The target is an HPt domain-containing protein from Phycisphaerales.

Target sequence: MTYVENYIMDYQPQDILDENIVAELLDVGDAEFLQDLFETYIQDAHEKIDGMTKALATQDANTLGKLAHTFKGASGNIGAIKLSQIAEKLQHMGHQDQLEGVEAVVADLIELYQLVEQAMKVKMQELQ

Starting nanobody, numbered sequentially rather than by an antibody scheme: QVQLAESGGGLVQPGGSLRLSCSASGGIDSFDVVGWYRQAPGKQRELVASIAMTESGRTNYADSVKGRFTISRDNVEKRVYLEMNNLKPEDTAVYYCNAIRGINLYWGQGTQVTVSS

Predicted starting complex, target first:
């Protein structure tokens, strides 16, 4: 196991997907609603994250900030609170055109997103 | 499965030089950004240098290595290099190649760099 993997895997379960928020979503809807919501979120997240990595590669601070802003809101709504906080940091960095260290923040976002997506897929399987 | 491979680490005296190399199964050119991170014992990883895989080839460096380290790409050999000059004991760390492509992040296994007299 590499030091990088150990560092990344220090997230607590609530940092990945807040079970209280997921439970509230299940109370408002049903299992089918949650599955549709998670599938929609994942599709949108793929588009937004790809856009952020392209904006990073071209140093497009404005596009990065706009995508991060939208991704922050969507992530918070489905219970990915820490992912939303990382997106908020990217939003501010892009808005202020302060891109020093931004690659590392985007890398952190991608790593946590992968854990969130996996957690969402596990939850969707449990509801089947 | 994409796999990144680093080479070029080792033991060197202060003031010395090393050149790290990174390659990927399927080629390094498909990525959006390639970079080098390092992690010293007991410390968090830090970005050392990055290069955009666009035609511009824009590079970025941590303040601690500016003027001493150079990241570059070789389109013929399909590799990304980190040339490290005027090495200092504080540069001692495991160095990792990292690549971003869309929604995916890839890490190499790491190569040890030790700067000691």
């Amino acid at each position: 196991m590499t030091y990088v993997e150990n560092y990344i895997m220090d997230y607590q379960p609530q940092d990945i997907l807040d079970e209280n928020i997921v439970a509230e979503l299940l109370d408002v809807g049903d299992a089918e609603f949650l599955q549709d919501l998670f599938e929609t979120y994942i599709q949108d997240a793929h588009e937004k994250i790809d856009g952020m990595t392209k904006a990073l590669a071209t140093q497009d601070a404005n596009t990065l900030g706009k995508l991060a802003h939208t991704f922050k809101g969507a992530s918070g709504n489905i219970g990915a609170i820490k992912l939303s906080q990382i997106a908020e940091k990217l939003q501010h960095m892009g808005h202020q055109d302060q891109l020093e260290g931004v690659e590392a923040v985007v890398a952190d976002l991608i790593e946590l997103y992968q854990l969130v997506e996996q957690a969402m897929k596990v939850k969707m399987q449990e509801l089947q | 499965q994409v796999q990144l491979a680093e080479s070029g680490g080792g033991l060197v005296q202060p003031g010395g030089s090393l050149r790290l190399s990174c390659s990927a199964s399927g080629g390094i050119d498909s990525f959006d950004v390639v970079g080098w991170y390092r992690q010293a014992p007991g410390k968090q990883r830090e970005l050392v240098a990055s290069i955009a895989m666009t035609e511009s080839g824009r590079t970025n460096y941590a303040d601690s290595v500016k003027g001493r380290f150079t990241i570059s790409r070789d389109n013929v050999e399909k590799r990304v290099y980190l040339e490290m000059n005027n090495l200092k004991p504080e540069d001692t760390a495991v160095y990792y190649c990292n690549a971003i492509r869309g929604i995916n992040l890839y890490w190499g296994q790491g190569t040890q760099v030790t700067v000691s007299s």

Every structure and every effect on binding here is computed, a judgment drawn from a predicted interface rather than a measurement.

The first mutant changes binder Asp32 to Tyr in CDR1 and Gly102 to Met in CDR3. It would seem that the pair leaves predicted affinity lower. Tyr32 trades a salt bridge with target Lys54 for a hydrogen bond to Asp50 and added packing against Thr53. Met102 keeps the backbone hydrogen bond to target Thr53, but its neighbor Ile103 loses one to target Gln114. Either substitution could be responsible, and the starting nanobody remains the working design.

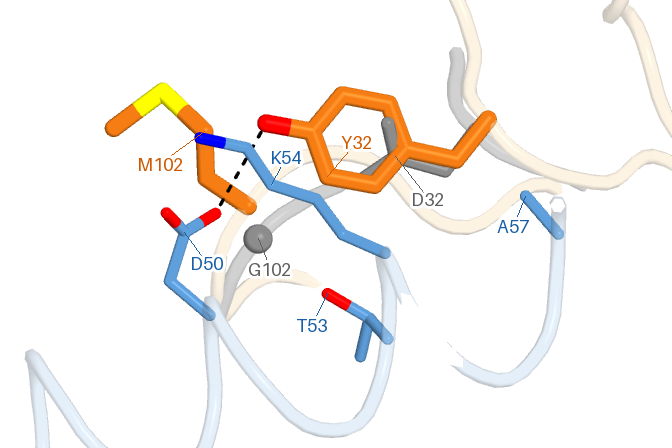
Asp32 to Tyr and Gly102 to Met near target Asp50, Thr53 and Lys54, with old side chains gray, new ones orange and target residues blue. In every panel, a dashed line is a polar contact in that particular model; the discussion ignores those that don't recur across predictions.

In comparison to the working design, the binder carrying Val33 to Tyr in CDR1 and Ser50 to Lys in CDR2 shows a large loss of predicted affinity. Val33 normally rests against target Leu56 and Ala57, while Ser50 hydrogen-bonds to target Glu103. The mutant cannot be placed reliably. Perhaps the larger side chains do not fit, even though lysine complements glutamate in charge.

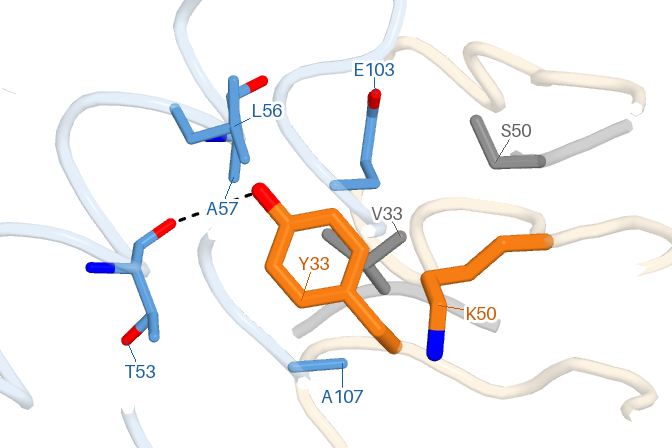
Val33 to Tyr and Ser50 to Lys, with target Leu56, Ala57 and Glu103.

I'd call Ile103 to Thr, in CDR3, neutral for predicted binding. Threonine preserves both the packing against target His46 and Ile49 and the backbone hydrogen bond to Gln114. Both side chains branch at the beta carbon, which may let them sit alike. The working design keeps Ile103.

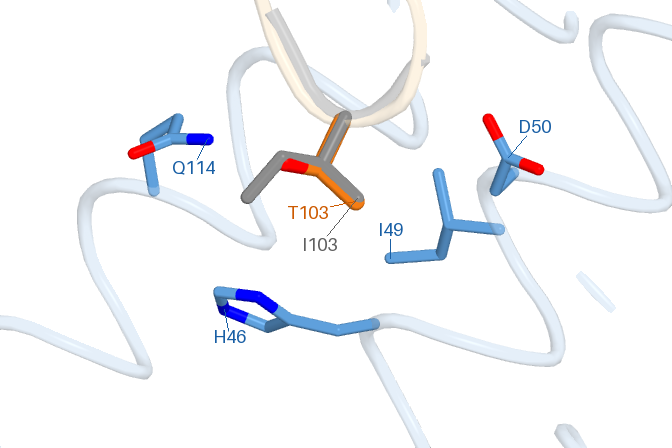
Ile103 to Thr beside target His46, Ile49 and Gln114.

If Val34 to Ile in CDR1 and Ile103 to Tyr are applied to the binder, binding is expected to drop sharply. No dependable bound arrangement emerges. Val34 has no lasting target contact, so enlarging it might disturb the nanobody itself, while a ring at 103 might crowd target His46 and Ile49. The mutant cannot separate these explanations.

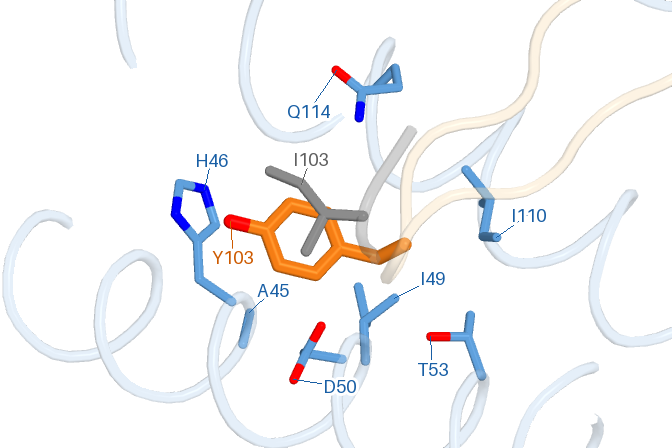
Ile103 to Tyr, overlaid on the working design's pose, near target His46, Ile49 and Gln114.

The binder with Gly102 to Arg, Ile103 to Thr and Asn104 to Phe, all in CDR3, is predicted to underperform the working design by a wide margin. Arg102 gains a salt bridge to target Asp50 but approaches the likewise positive Lys54. Thr103 retains the old contacts, and Phe104, like asparagine, only grazes target Ile110 and Gln114. Since Thr103 alone is neutral, suspicion falls on the lost glycine, the charge repulsion or a poorly buried phenyl ring.

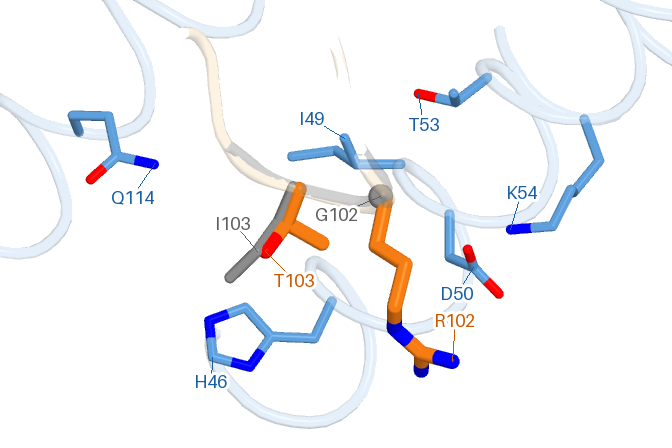
Gly102 to Arg and Ile103 to Thr, with target His46, Ile49, Asp50 and Lys54.

A quick pass on Asp32 to Tyr, Ser56 to Glu and Ile103 to Val, one in each CDR: the set seems to help modelled binding. Tyr32 gives up the salt bridge, hydrogen-bonds to target Asp50 and lies across Asp50, Thr53 and Lys54. Val103 keeps the isoleucine's contacts and adds target Tyr113, while position 56 stays clear of the interface. Broader packing plausibly explains the gain, though no single substitution can claim it. All three enter the working design.

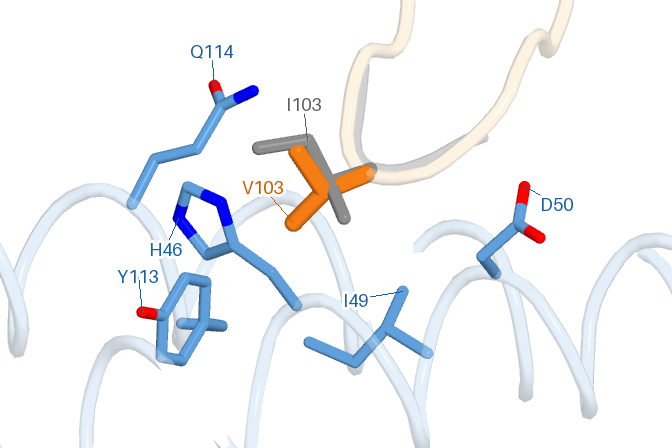
Ile103 to Val among target His46, Ile49, Tyr113 and Gln114.

It would seem that Ala52 to Leu in CDR2, together with Gly102 to Ser, leaves computed affinity lower. Position 52 shifts its contact from target Ala57 to Gln59, and binder Val33 also loses Ala57. Ser102 gains a hydrogen bond to target Asp50 while binder Tyr32 loses its own, suggesting that the two compete for one partner. Some new packing elsewhere apparently fails to compensate.

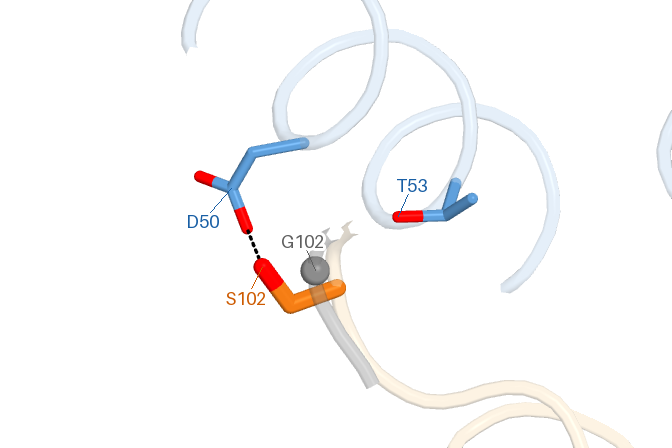
Gly102 to Ser beside target Asp50 and Thr53.

Compared with the working design, the binder carrying Asn98 to Gln in CDR3 shows a steep loss of predicted affinity. Asn98 makes no consistent target contact, yet the mutant docks differently, with Gln98 just brushing target Val28. Direct contacts do not explain this; the asparagine may support the loop's shape.

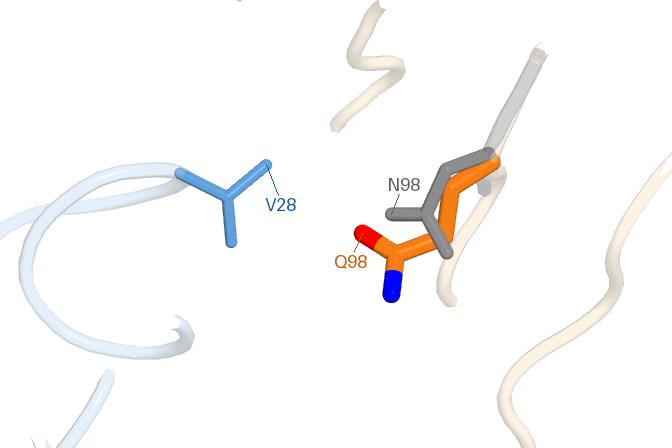
Asn98 to Gln near target Val28, with the earlier binder overlaid on the mutant's pose.

I'd call Asn104 to Glu a winner for predicted binding. The asparagine skims target Ile110 and Gln114, and the glutamate skims only Gln114, so the contacts offer no clear reason. A charged side chain may simply suit this spot at the edge of the interface. Glu104 joins the working design.

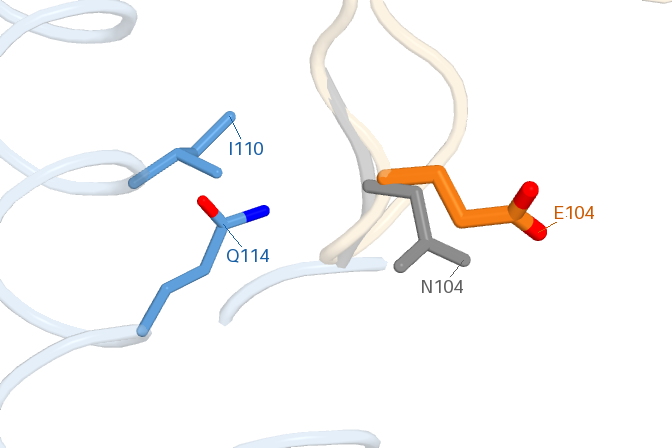
Asn104 to Glu, with target Ile110 and Gln114.

If Tyr32 to Trp and, in CDR3, Leu105 to Ala are applied, binding is predicted to fall a long way. The mutant finds no convincing position on the target. Tryptophan lacks the hydroxyl that tyrosine offers target Asp50, and alanine is probably too short to replace leucine against target Ala107, Ile110 and Glu111. Either loss could be decisive.

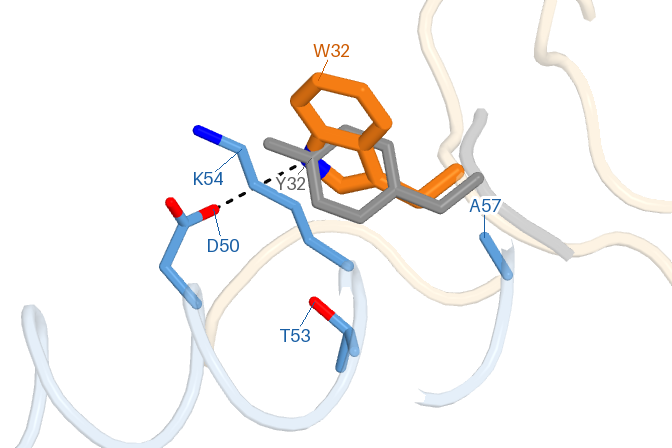
Tyr32 to Trp near target Asp50, Thr53 and Lys54.

The binder with Ala52 to Leu and Thr54 to Val, both in CDR2, falls far short of the working design in modelled binding. Both positions still touch target Ala57, and Leu52 also reaches Gln59, to which binder Arg58 gains a hydrogen bond. However, binder Tyr32, Val33 and Leu47 lose their packing against target Asp50, Ala57 and Glu103, respectively. Both Leu52 mutants separate Val33 from target Ala57, hinting that extra bulk wedges the surfaces apart.

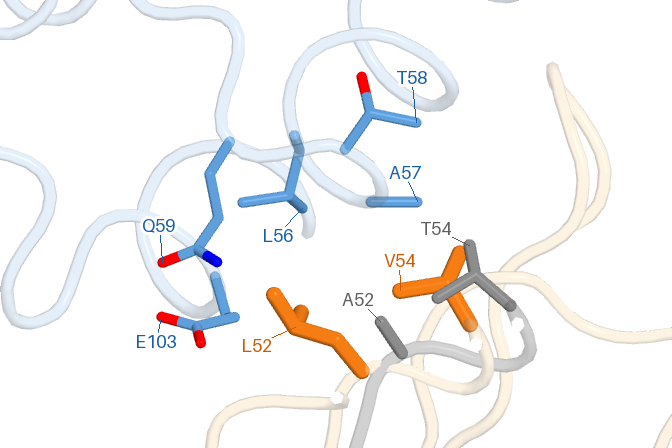
Ala52 to Leu and Thr54 to Val, with target Ala57, Gln59 and Glu103.

A quick look at Ser50 to His: it seems to hurt predicted binding. Serine hydrogen-bonds to target Glu103, whereas histidine merely leans against it. A small hydroxyl is probably better placed than a bulky ring to satisfy that carboxylate.

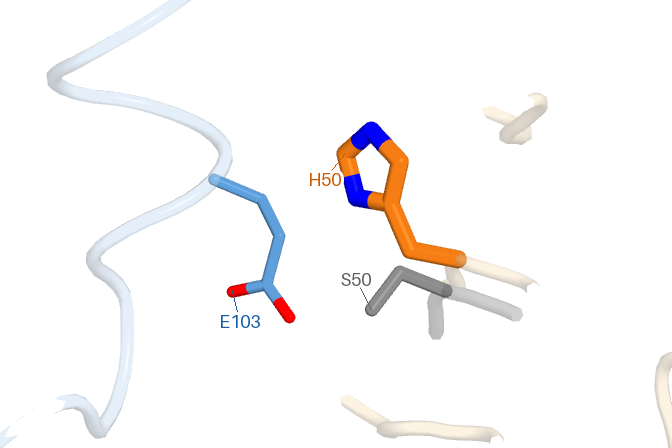
Ser50 to His beside target Glu103.

It would seem that Ile100 to Leu, Gly102 to Met and Glu104 to Tyr, all in CDR3, leave predicted affinity much lower. No trustworthy complex results, so the new contacts are unknown. The substitutions reshape the side chain lying against target Thr53 and Ile110, replace the glycine bonded to Thr53 and remove the favorable glutamate. Their separate costs cannot be assigned.

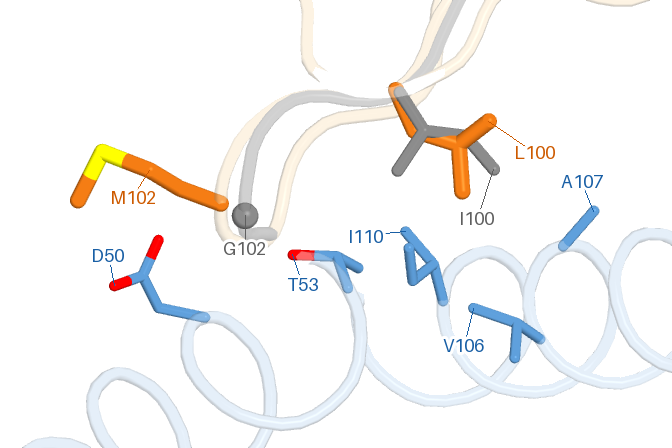
Ile100 to Leu and Gly102 to Met near target Asp50, Thr53 and Ile110.

In comparison to the working design, the binder carrying Arg58 to Met in CDR2 and Ile100 to His shows a large loss of computed affinity. The nanobody settles into another pose: position 58 leaves target Gln59 for Asp36 and Leu37, and position 100 leaves the Thr53 and Ile110 patch for Glu24. These new contacts more likely signal a disrupted interface than a useful alternative.

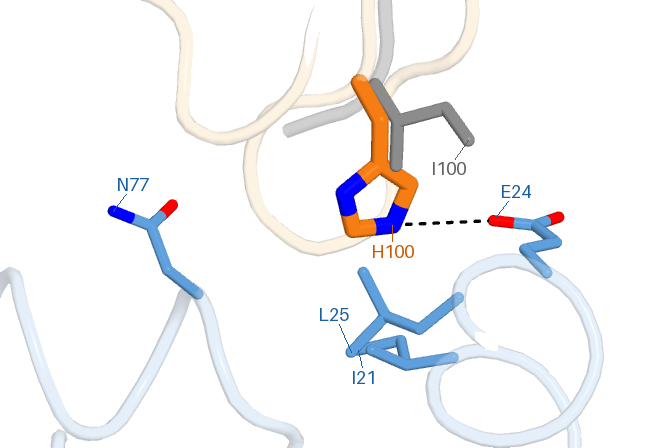
Ile100 to His near target Ile21, Glu24 and Leu25, with the earlier binder overlaid on the mutant's pose.

If Gly102 to Pro is applied, binding is expected to go down steeply. Glycine makes a backbone hydrogen bond to target Thr53, whereas the mutant has no reliable docking. Proline lacks an amide hydrogen and restricts backbone angles, and either property could spoil the loop's fit.

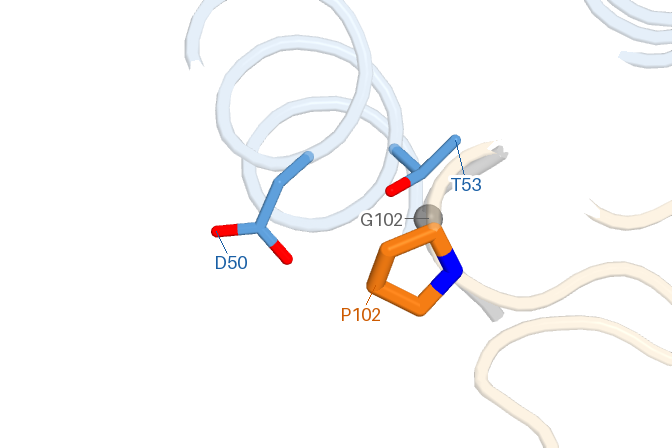
Gly102 to Pro, with target Asp50 and Thr53.

The binder with Tyr32 to Phe underperforms the working design in predicted binding. The ring still covers target Thr53 and Lys54, but both the hydrogen bond and the packing with Asp50 disappear. Because only the hydroxyl is removed, this is good evidence that its bond to the aspartate contributes.

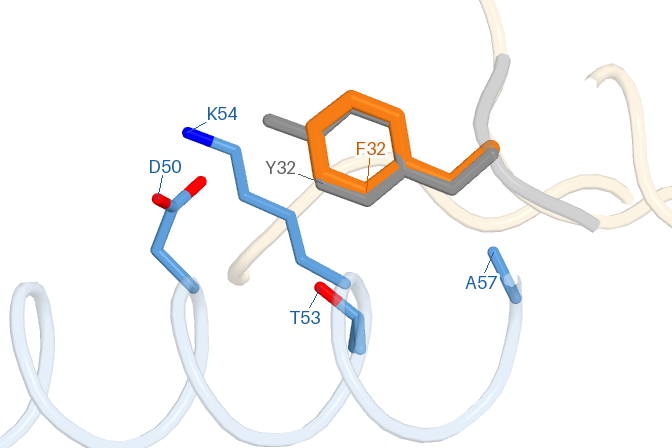
Tyr32 to Phe beside target Asp50, Thr53 and Lys54.

A quick pass on Arg58 to Tyr and, in CDR3, Arg101 to Lys: the pair seems to help computed binding. Tyr58 keeps the contact with target Gln59 and adds Thr58, while Lys101 lightly touches target Thr53 where arginine has no steady partner. A flat ring against the end of the target helix is a plausible source of the gain, but neither substitution is tested alone. Both are carried forward.

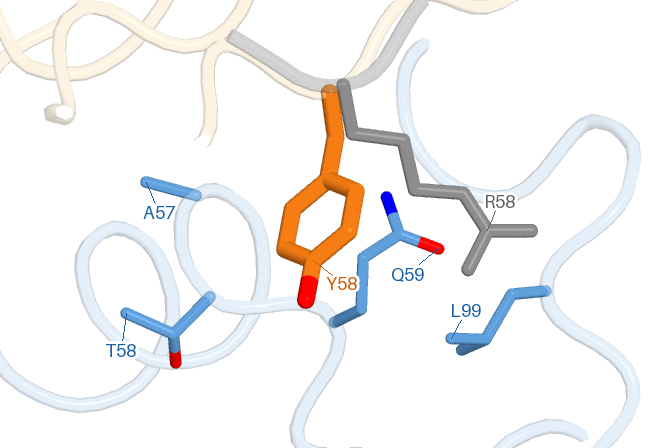
Arg58 to Tyr near target Ala57, Thr58 and Gln59.

I'd call Ile100 to His, now on its own, a loser for predicted binding. Isoleucine nestles against target Thr53, Ala107 and Ile110, and histidine keeps the others but loses Ala107. This largely nonpolar patch appears to prefer a branched hydrocarbon to a polar ring, and Ile100 stays.

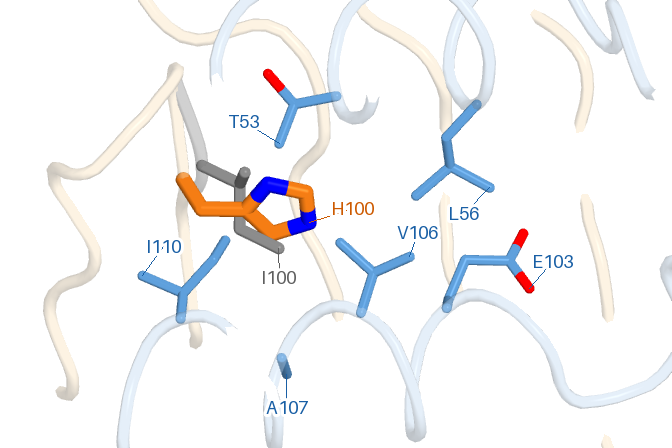
Ile100 to His among target Thr53, Ala107 and Ile110.

The best design overall carries Asp32 to Tyr, Ser56 to Glu, Arg58 to Tyr, Arg101 to Lys, Ile103 to Val and Asn104 to Glu. It is predicted to bind far better than the starting nanobody, with a confidently modelled interface.

Final sequence: QVQLAESGGGLVQPGGSLRLSCSASGGIDSFYVVGWYRQAPGKQRELVASIAMTEEGYTNYADSVKGRFTISRDNVEKRVYLEMNNLKPEDTAVYYCNAIKGVELYWGQGTQVTVSS

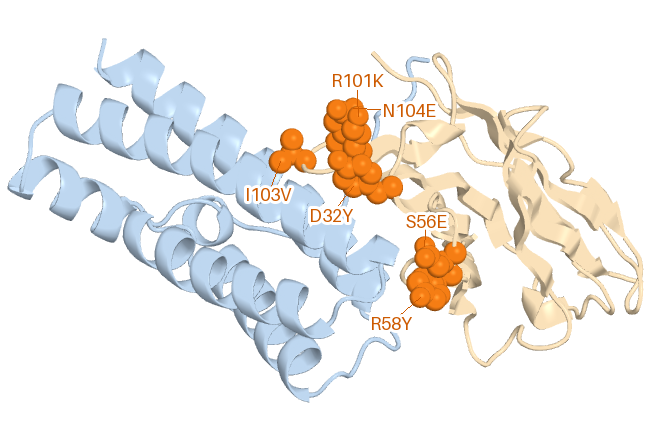
The final complex, with the target pale blue, the binder pale orange and side chains that differ from the start as orange spheres.

Against this target, the predictions favor aliphatic CDR3 side chains lying along its helices: binder Ile100 against Thr53, Ala107 and Ile110, Val103 against His46, Ile49 and Tyr113, and Leu105 against Ala107, Ile110 and Glu111. Backbone hydrogen bonds from binder positions 102 and 103 to target Thr53 and Gln114 secure the loop, with glycine preferred at 102, a compact beta-branched residue at 103 and glutamate at 104.

Elsewhere they favor hydroxyls facing the target's acids, with binder Tyr32 at Asp50 and binder Ser50 at Glu103. The binder's small Val33, Ala52 and Thr54 surround target Ala57, and its Tyr58 covers target Thr58 and Gln59. In the framework, Arg45 forms salt bridges with target Asp108 and Glu111, and Trp107 hydrogen-bonds to the latter, although no mutant tests these two.

The predictions disfavor histidine at binder position 50 or 100, loss of the Tyr32 hydroxyl, glutamine at 98 and proline at 102. Other replacements of Gly102, extra bulk at 33, 52 or 103, and shortening of Leu105 also look best avoided, though that evidence comes only from mutants with several substitutions.